# Substitutions in a minibinder against actin-related protein 2/3 complex subunit 3

The binder covers a patch of leucine and phenylalanine side chains on actin-related protein 2/3 complex subunit 3, bordered by basic residues and the target's N-terminal segment. The 72-residue minibinder lays its first two helices across this surface. All structures and outcomes described here are computed predictions, and none has been measured.

Target sequence: MPAYHSTLNDDGGNVVCGMSVLPLKTSVKGPAPRASGSDEDIIDEAIKFFRANVLFASYVIEGPADRVIIFLTLFISQILKRMEKAGNKQSGAKIMFDLSKEKFPLPGESGWPLGGHIPAPKGRDEEDKCRNYMKQLREECCNRMLDRLYAHSEAAPDKFWMGFSKRKFMNILVR

Starting binder: NEEEAIELLREIFELAQEYVEKKEDEEEDIENIKEIIEFLEELLELGEKGVFISKEIKELIEEILKYLKENL

Co-folded model of the target and the binder:
């Protein structure tokens, strides 16, 4: 199975809904601790692996950090789909801000796209932490993807990245 | 799913041809070509690590790489 898996699957830290709660290089508030080093975090990995993992489209979870990878991979697909409307960086930033603030289903809720790959929360405390962690991941991912899509030109999103906007990941169509 | 991968690689090839045709007008297109090369080389690296990549996909990747490197 062609796939790039997380290097953080053996981190041994806390989990929420089977996802590792990993340090993030971010100022976005949420359950993830602030990363204290310069190493790649899970969002860097998801962005780096996205195009290869989507090209081959199937993925076998090898650990709790991989669950974060598949969540972010699907979210990056959604970013690219929404960015089909984007013009310059200012217009793209508005699209991403609006997306990052949209309500989204949690594992186990109606409309959740990844089925049992990410287990439903057990109780209200885990549900709240899952929502806040996913929100934190989505917001920071949008910030980084905005910079990535406009790295070569602020006039339009990167054509190579946008070529992946119509691809399914794990047989899931995003909107 | 192999068909979707081949379709995507052919779209990448078309984009690569556009960048090659316009690279004299735009320095950004040279960097875009290099990024496509790096991506395709990463895919071949997965195959070397024992990940199955069909002969058809591997040959298409190698064809695109040859074209891009010859025109860089």
């Amino acid at each position: 199975m062609p796939a790039y898996h997380s290097t953080l699957n053996d981190d041994g830290g806390n989990v929420v809904c089977g996802m590792s709660v990993l340090p993030l290089k971010t100022s976005v508030k949420g359950p993830a601790p602030r990363a204290s080093g310069s190493d790649e975090d899970i969002i860097d990995e998801a962005i780096k692996f996205f195009r290869a993992n989507v090209l081959f489209a199937s993925y076998v979870i090898e650990g709790p950090a991989d669950r974060v990878i598949i969540f972010l991979t699907l979210f990056i697909s959604q970013i690219l789909k929404r960015m089909e409307k984007a013009g310059n960086k200012q217009s793209g930033a508005k699209i991403m801000f609006d997306l990052s603030k949209e309500k989204f289903p949690l594992p186990g809720e109606s409309g959740w796209p990844l089925g049992g790959h990410i287990p439903a929360p057990k109780g209200r405390d885990e549900e709240d932490k899952c929502r806040n962690y996913m929100k934190q991941l989505r917001e920071e991912c949008c910030n980084r993807m905005l910079d990535r899509l406009y790295a070569h030109s602020e006039a339009a999103p990167d054509k190579f990245w946008m070529g992946f906007s119509k691809r399914k990941f794990m047989n899931i169509l995003v909107r | 799913n192999e068909e979707e991968a081949i379709e995507l690689l052919r779209e990448i090839f078309e984009l690569a041809q556009e960048y090659v045709e316009k690279k004299e007008d735009e320095e950004e297109d040279i960097e875009n070509i290099k990024e496509i090369i790096e991506f395709l080389e990463e895919l071949l690296e997965l195959g070397e690590k024992g990940v199955f990549i069909s002969k058809e996909i591997k040959e298409l990747i190698e064809e695109i790489l040859k074209y891009l490197k010859e025109n860089l």

Each trial alters the best binder so far, called the template, and is compared with it.

1. Glu11→Arg + Tyr19→Glu ranks far worse, and the starting design remains the template. On helix 1, Glu11 forms a salt bridge with target Arg167, while Tyr19 grazes target Lys159 and Phe160. The variant cannot be placed reliably. Repulsion between the arginines is a plausible cause, although losing the tyrosine may also matter.

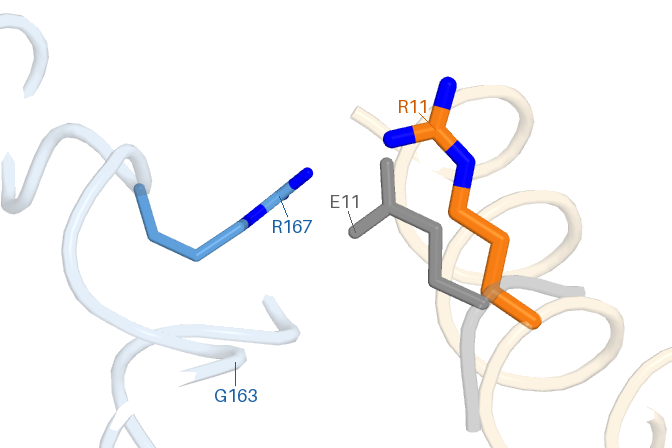
Glu11→Arg near target Gly163 and Arg167, with the old side chain gray, the new one orange and target residues blue. In every panel, a dashed line is a polar contact in that particular model; the discussion ignores those that don't recur across predictions.

2. Leu8→Gln ranks better and becomes the template. Leu8, on helix 1, rests against target Leu55, Phe164 and Arg167. Glutamine keeps this packing and adds hydrogen bonds to the target's Arg167 and Gly163 backbone. Its amide probably suits this boundary between nonpolar and polar surface.

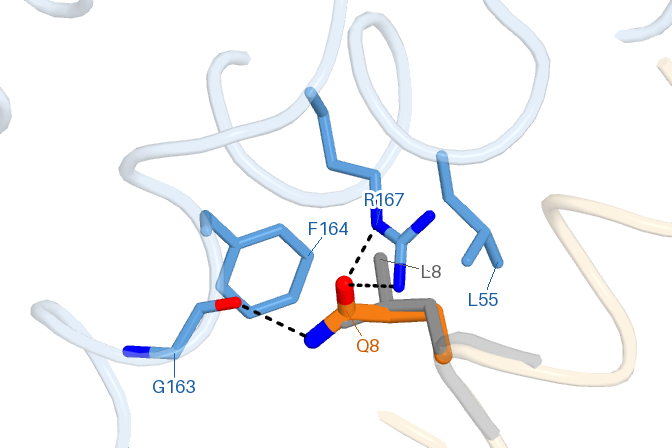
Leu8→Gln with target Leu55, Gly163, Phe164 and Arg167.

3. For Leu9→Gln + Leu15→Ile + Glu42→Val, the predicted effect is strongly negative. In the template, which is retained, Leu9 skims target Leu55, Leu15 lies against target Lys159 and Phe160, and Glu42 makes a backbone hydrogen bond with target Tyr4. No dependable binding mode emerges for the variant. The β-branched isoleucine and valine may fit their helices poorly, but no single cause is isolated.

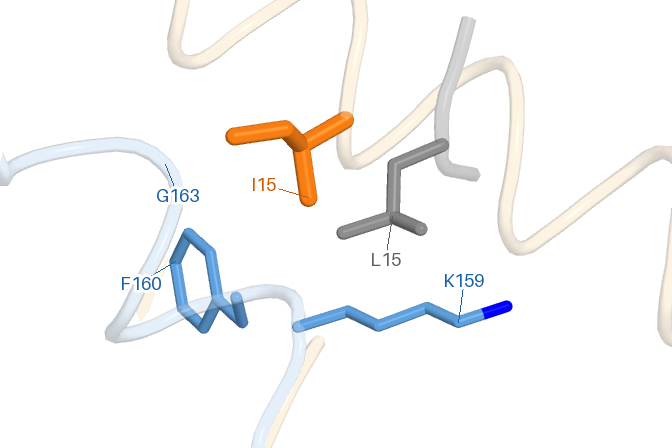
Leu15→Ile, overlaid on the template's pose, with target Lys159, Phe160 and Gly163.

4. Glu7→Arg + Glu28→Gly + Phe39→Tyr ranks about the same and is not adopted. On helix 2, Tyr39 preserves the ring's packing against target Arg51, Ala52, Phe160 and Phe164 and adds a hydrogen bond to that arginine's backbone. However, binder positions 7, 8 and 11 lose polar contacts with target Arg167, while Glu4 gains one. Gly28 gives up only marginal contacts. Gains and losses may cancel.

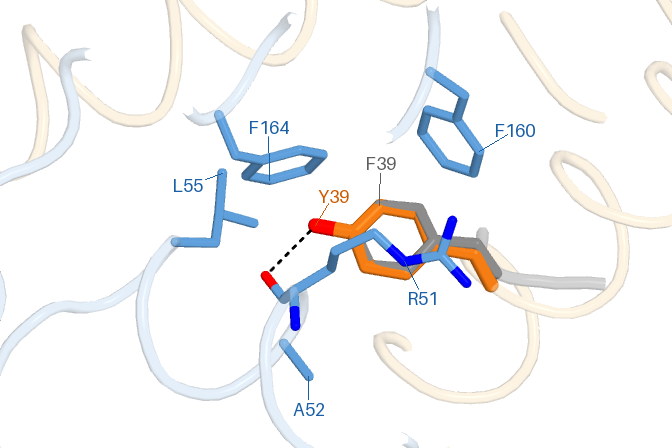
Phe39→Tyr among target Arg51, Ala52, Leu55, Phe160 and Phe164.

5. Asn1→Asp + Tyr19→Trp + Glu42→Asp + Leu46→Trp ranks worse, so the template stands. Trp19 presses more fully against target Lys159 and Phe160, Trp46 reaches target Ala3 as well as Tyr4, and the aspartates keep their predecessors' contacts. Yet binder Glu18 loses its salt bridge to target Lys159, and binder Leu43 leaves target Leu55 and Phe56. The bulky rings may displace useful neighbors.

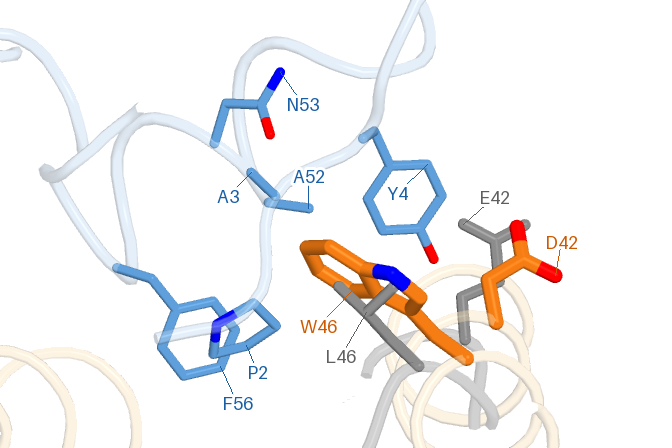
Leu46→Trp and Glu42→Asp with target Pro2, Ala3, Tyr4, Ala52, Asn53 and Phe56.

6. Glu42→Gln + Phe52→Pro has a positive predicted effect, and both substitutions are carried forward. Gln42, on helix 2, retains the backbone hydrogen bond with target Tyr4, now packs against that residue, and hydrogen-bonds to the backbone of target Lys48. An amide can donate such a bond, whereas a carboxylate cannot. Loop position 52 only brushes target Pro2 before and after, though proline might help by stiffening the loop. Binder Glu4, Glu11 and Glu45 also gain polar contacts with target Arg167, Lys166 and Tyr4, respectively.

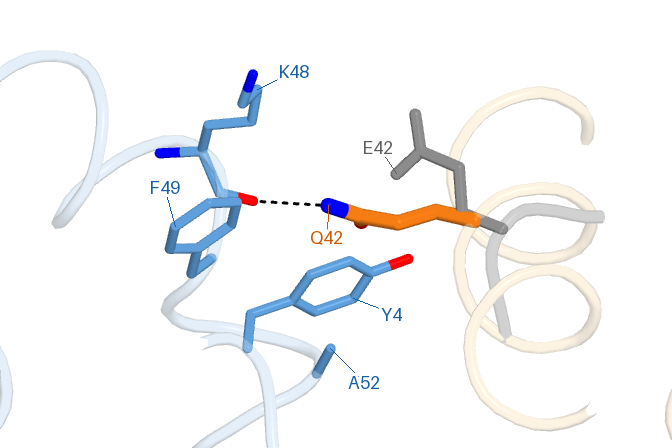
Glu42→Gln with target Tyr4, Lys48, Phe49 and Ala52.

7. Val51→Ala leaves the ranking essentially unchanged, and the template keeps valine. Either side chain reaches target Pro2 from the loop, suggesting that a methyl group suffices. Binder Glu11 loses its salt bridge to target Lys166 without evident cost.

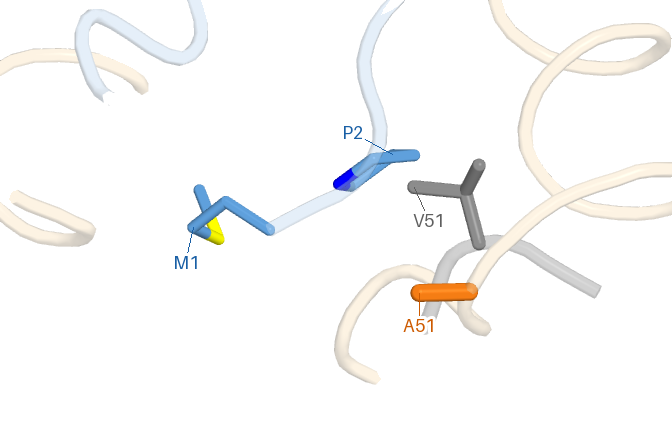
Val51→Ala beside target Met1 and Pro2.

8. With Asn1→Tyr + Tyr19→Lys + Gln42→Val + Ile53→Trp, the design ranks far worse and is discarded. The modelled complex is too uncertain to interpret. Valine lacks the amide of Gln42, tryptophan may crowd the site where Ile53 meets target Phe56, and Lys19 could repel target Lys159. Asn1 has only glancing contacts to lose.

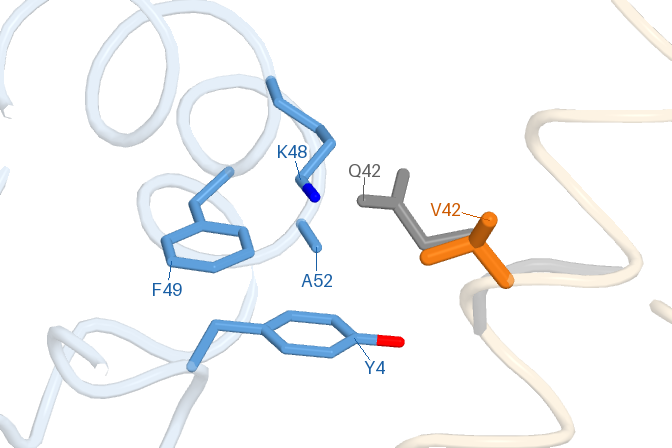
Gln42→Val, overlaid on the template's pose, with target Tyr4, Lys48, Phe49 and Ala52.

9. The predicted effect of Asn32→Glu is neutral, leaving the template as it is. This helix 2 residue trades a hydrogen bond to target His152 for packing against it, and binder Glu28 settles on the same histidine. The new carboxylate lies near target Asp158, whose like charge may offset any benefit.

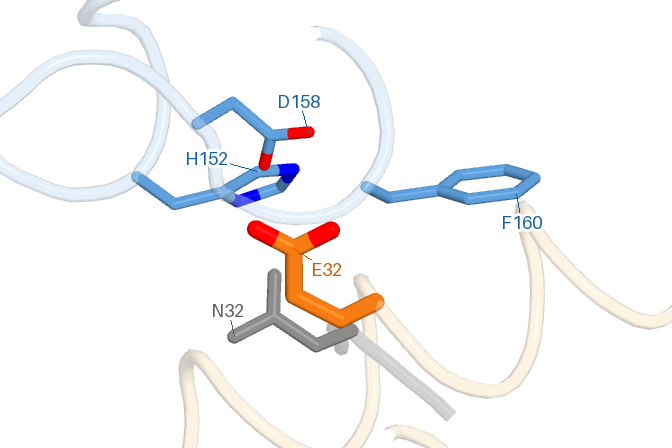
Asn32→Glu with target His152, Asp158 and Phe160.

10. Glu7→Ile + Glu28→Leu + Glu45→Pro + Val51→Ile ranks worse and is set aside. Leu28 gains packing against target His152, and position 51 shifts from target Pro2 to Met1. Meanwhile, binder positions 7 and 8 let go of target Arg167, and position 45 loses its hydrogen bond to target Tyr4. These losses may outweigh the new contacts, and proline could distort helix 2.

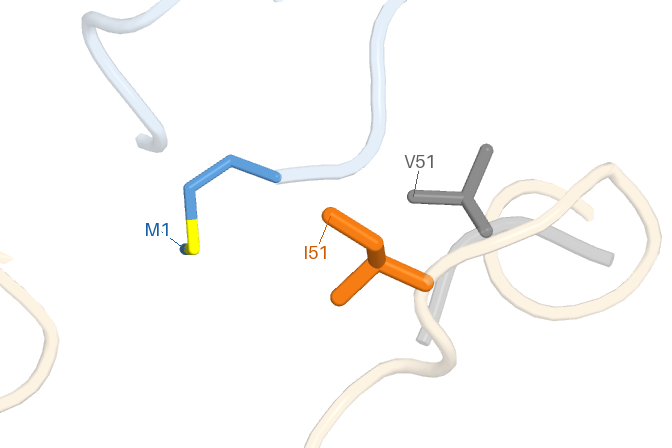
Val51→Ile beside target Met1, with the template overlaid on the variant's pose.

11. Ile12→Val + Lys49→Asn ranks level with the template and is not kept. The shorter Val12 still meets target Phe160 but no longer reaches Phe164, and position 49 loses a faint contact with target Tyr4. Both lost contacts appear dispensable.

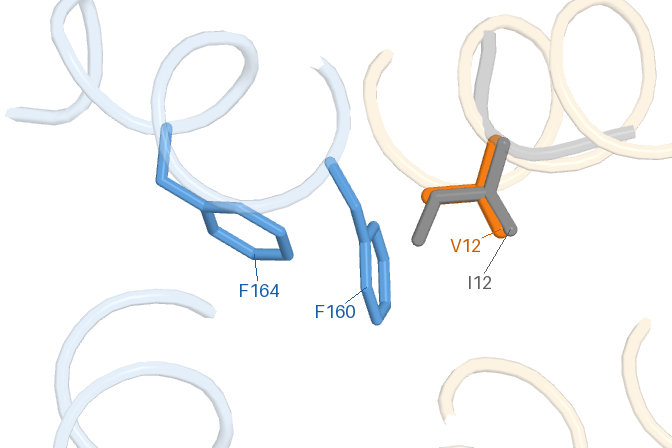
Ile12→Val with target Phe160 and Phe164.

12. For Glu4→Ala + Gln8→Ile + Gln42→Trp, the predicted effect is negative, and the template is unchanged. Ile8 packs against the same residues as glutamine, and Trp42 spreads onto target Lys48 and Phe49. Hydrogen bonds disappear, however: from position 4 to target Arg167, from position 8 to target Gly163 and Arg167, and from position 42 to target Lys48. Added nonpolar contact seems a poor replacement for them.

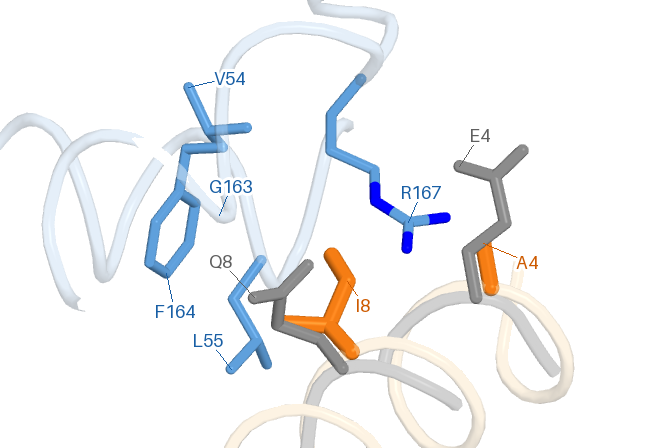
Gln8→Ile and Glu4→Ala with target Val54, Leu55, Gly163, Phe164 and Arg167.

13. Ala5→Ile + Glu28→Trp + Asn32→Glu ranks better, giving a new template. Where Ala5 scarcely reaches target Leu55, isoleucine covers both Leu55 and Phe56. Trp28 makes no lasting target contact, Glu32 behaves as in trial 9, and binder Asp29 gains a hydrogen bond to target His152. Since Asn32→Glu alone is neutral, the gain probably involves the added packing at position 5 or an indirect effect of Trp28 on its loop.

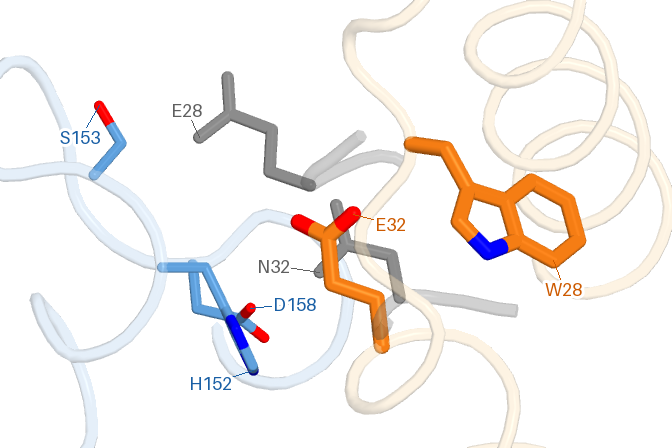
Asn32→Glu and Glu28→Trp with target His152, Ser153 and Asp158.

14. Tyr19→Arg + Glu32→Ile + Phe39→Trp + Leu46→Ile has a negative predicted effect and is dropped. Trp39 hydrogen-bonds to the backbone of target Arg51 but leaves target Ala52. Ile32 stays against target His152, and Ile46 exchanges target Ala3 for Pro2. Arg19 finds no steady partner, while binder Glu18 and Ile5 lose contact with target Lys159 and Leu55, respectively. The larger central ring may disturb the fit, but the contacts do not establish a cause.

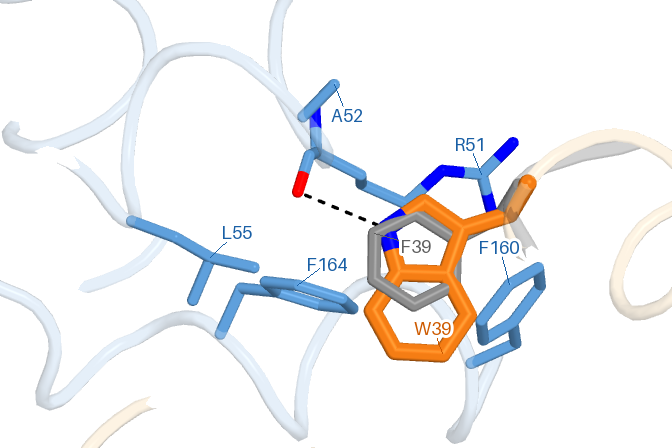
Phe39→Trp among target Arg51, Ala52, Leu55, Phe160 and Phe164.

15. Ile6→Leu + Ile12→Thr + Glu45→Asp + Val51→Ala ranks better and is adopted. Position 6 has no steady target contact in either form. The smaller side chains keep their target partners: Thr12 meets Phe160, Asp45 hydrogen-bonds to Tyr4, and Ala51 touches Pro2 and Phe56. Some packing is lost, but binder Glu7 gains salt bridges to target Lys166 and Arg167, and binder Glu11 to the same lysine. Reduced bulk may let helix 1 settle toward this basic edge.

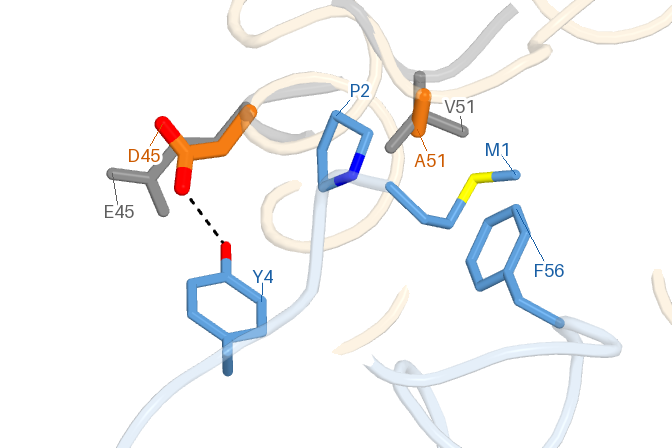
Val51→Ala and Glu45→Asp with target Met1, Pro2, Tyr4 and Phe56.

The best design overall comes from trial 15 and also carries the substitutions of trials 2, 6 and 13. It ranks far better than the start, and its interface is predicted with confidence.

Final binder: NEEEILEQLRETFELAQEYVEKKEDEEWDIEEIKEIIEFLEQLLDLGEKGAPISKEIKELIEEILKYLKENL

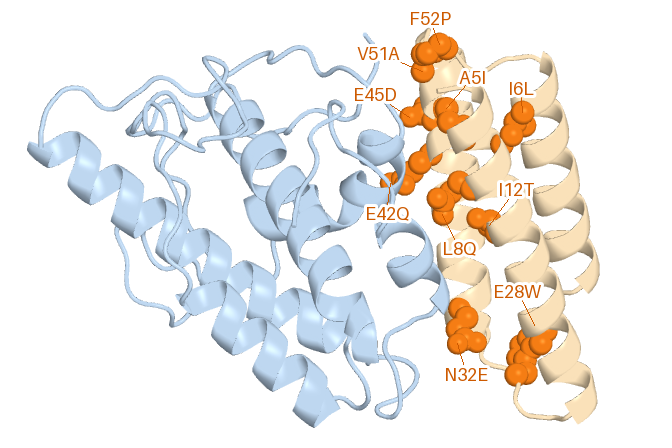
The final complex, with the target pale blue, the binder pale orange and side chains that differ from the start as orange spheres.

The predictions favor a largely nonpolar center, with binder Leu15, Ile36, Phe39 and Leu43 covering the patch formed by target Leu55, Phe56, Phe160 and Phe164. Binder Ile5 and Ile53 flank target Phe56, binder Leu46 covers target Tyr4, and small side chains suffice at binder positions 12 and 51. At the margins, they favor glutamines that reach the target backbone from positions 8 and 42, although only Gln8 is tested alone. Glutamates at binder positions 7, 11, 18 and 35 complement target Arg167, Lys166, Lys159 and Arg51.

The predictions disfavor nonpolar replacements for those glutamines, arginine at position 11, proline at position 45, tryptophan at positions 39, 46 or 53, and replacement of binder Tyr19. Each of these cautions rests on combined substitutions, so the individual penalties remain uncertain.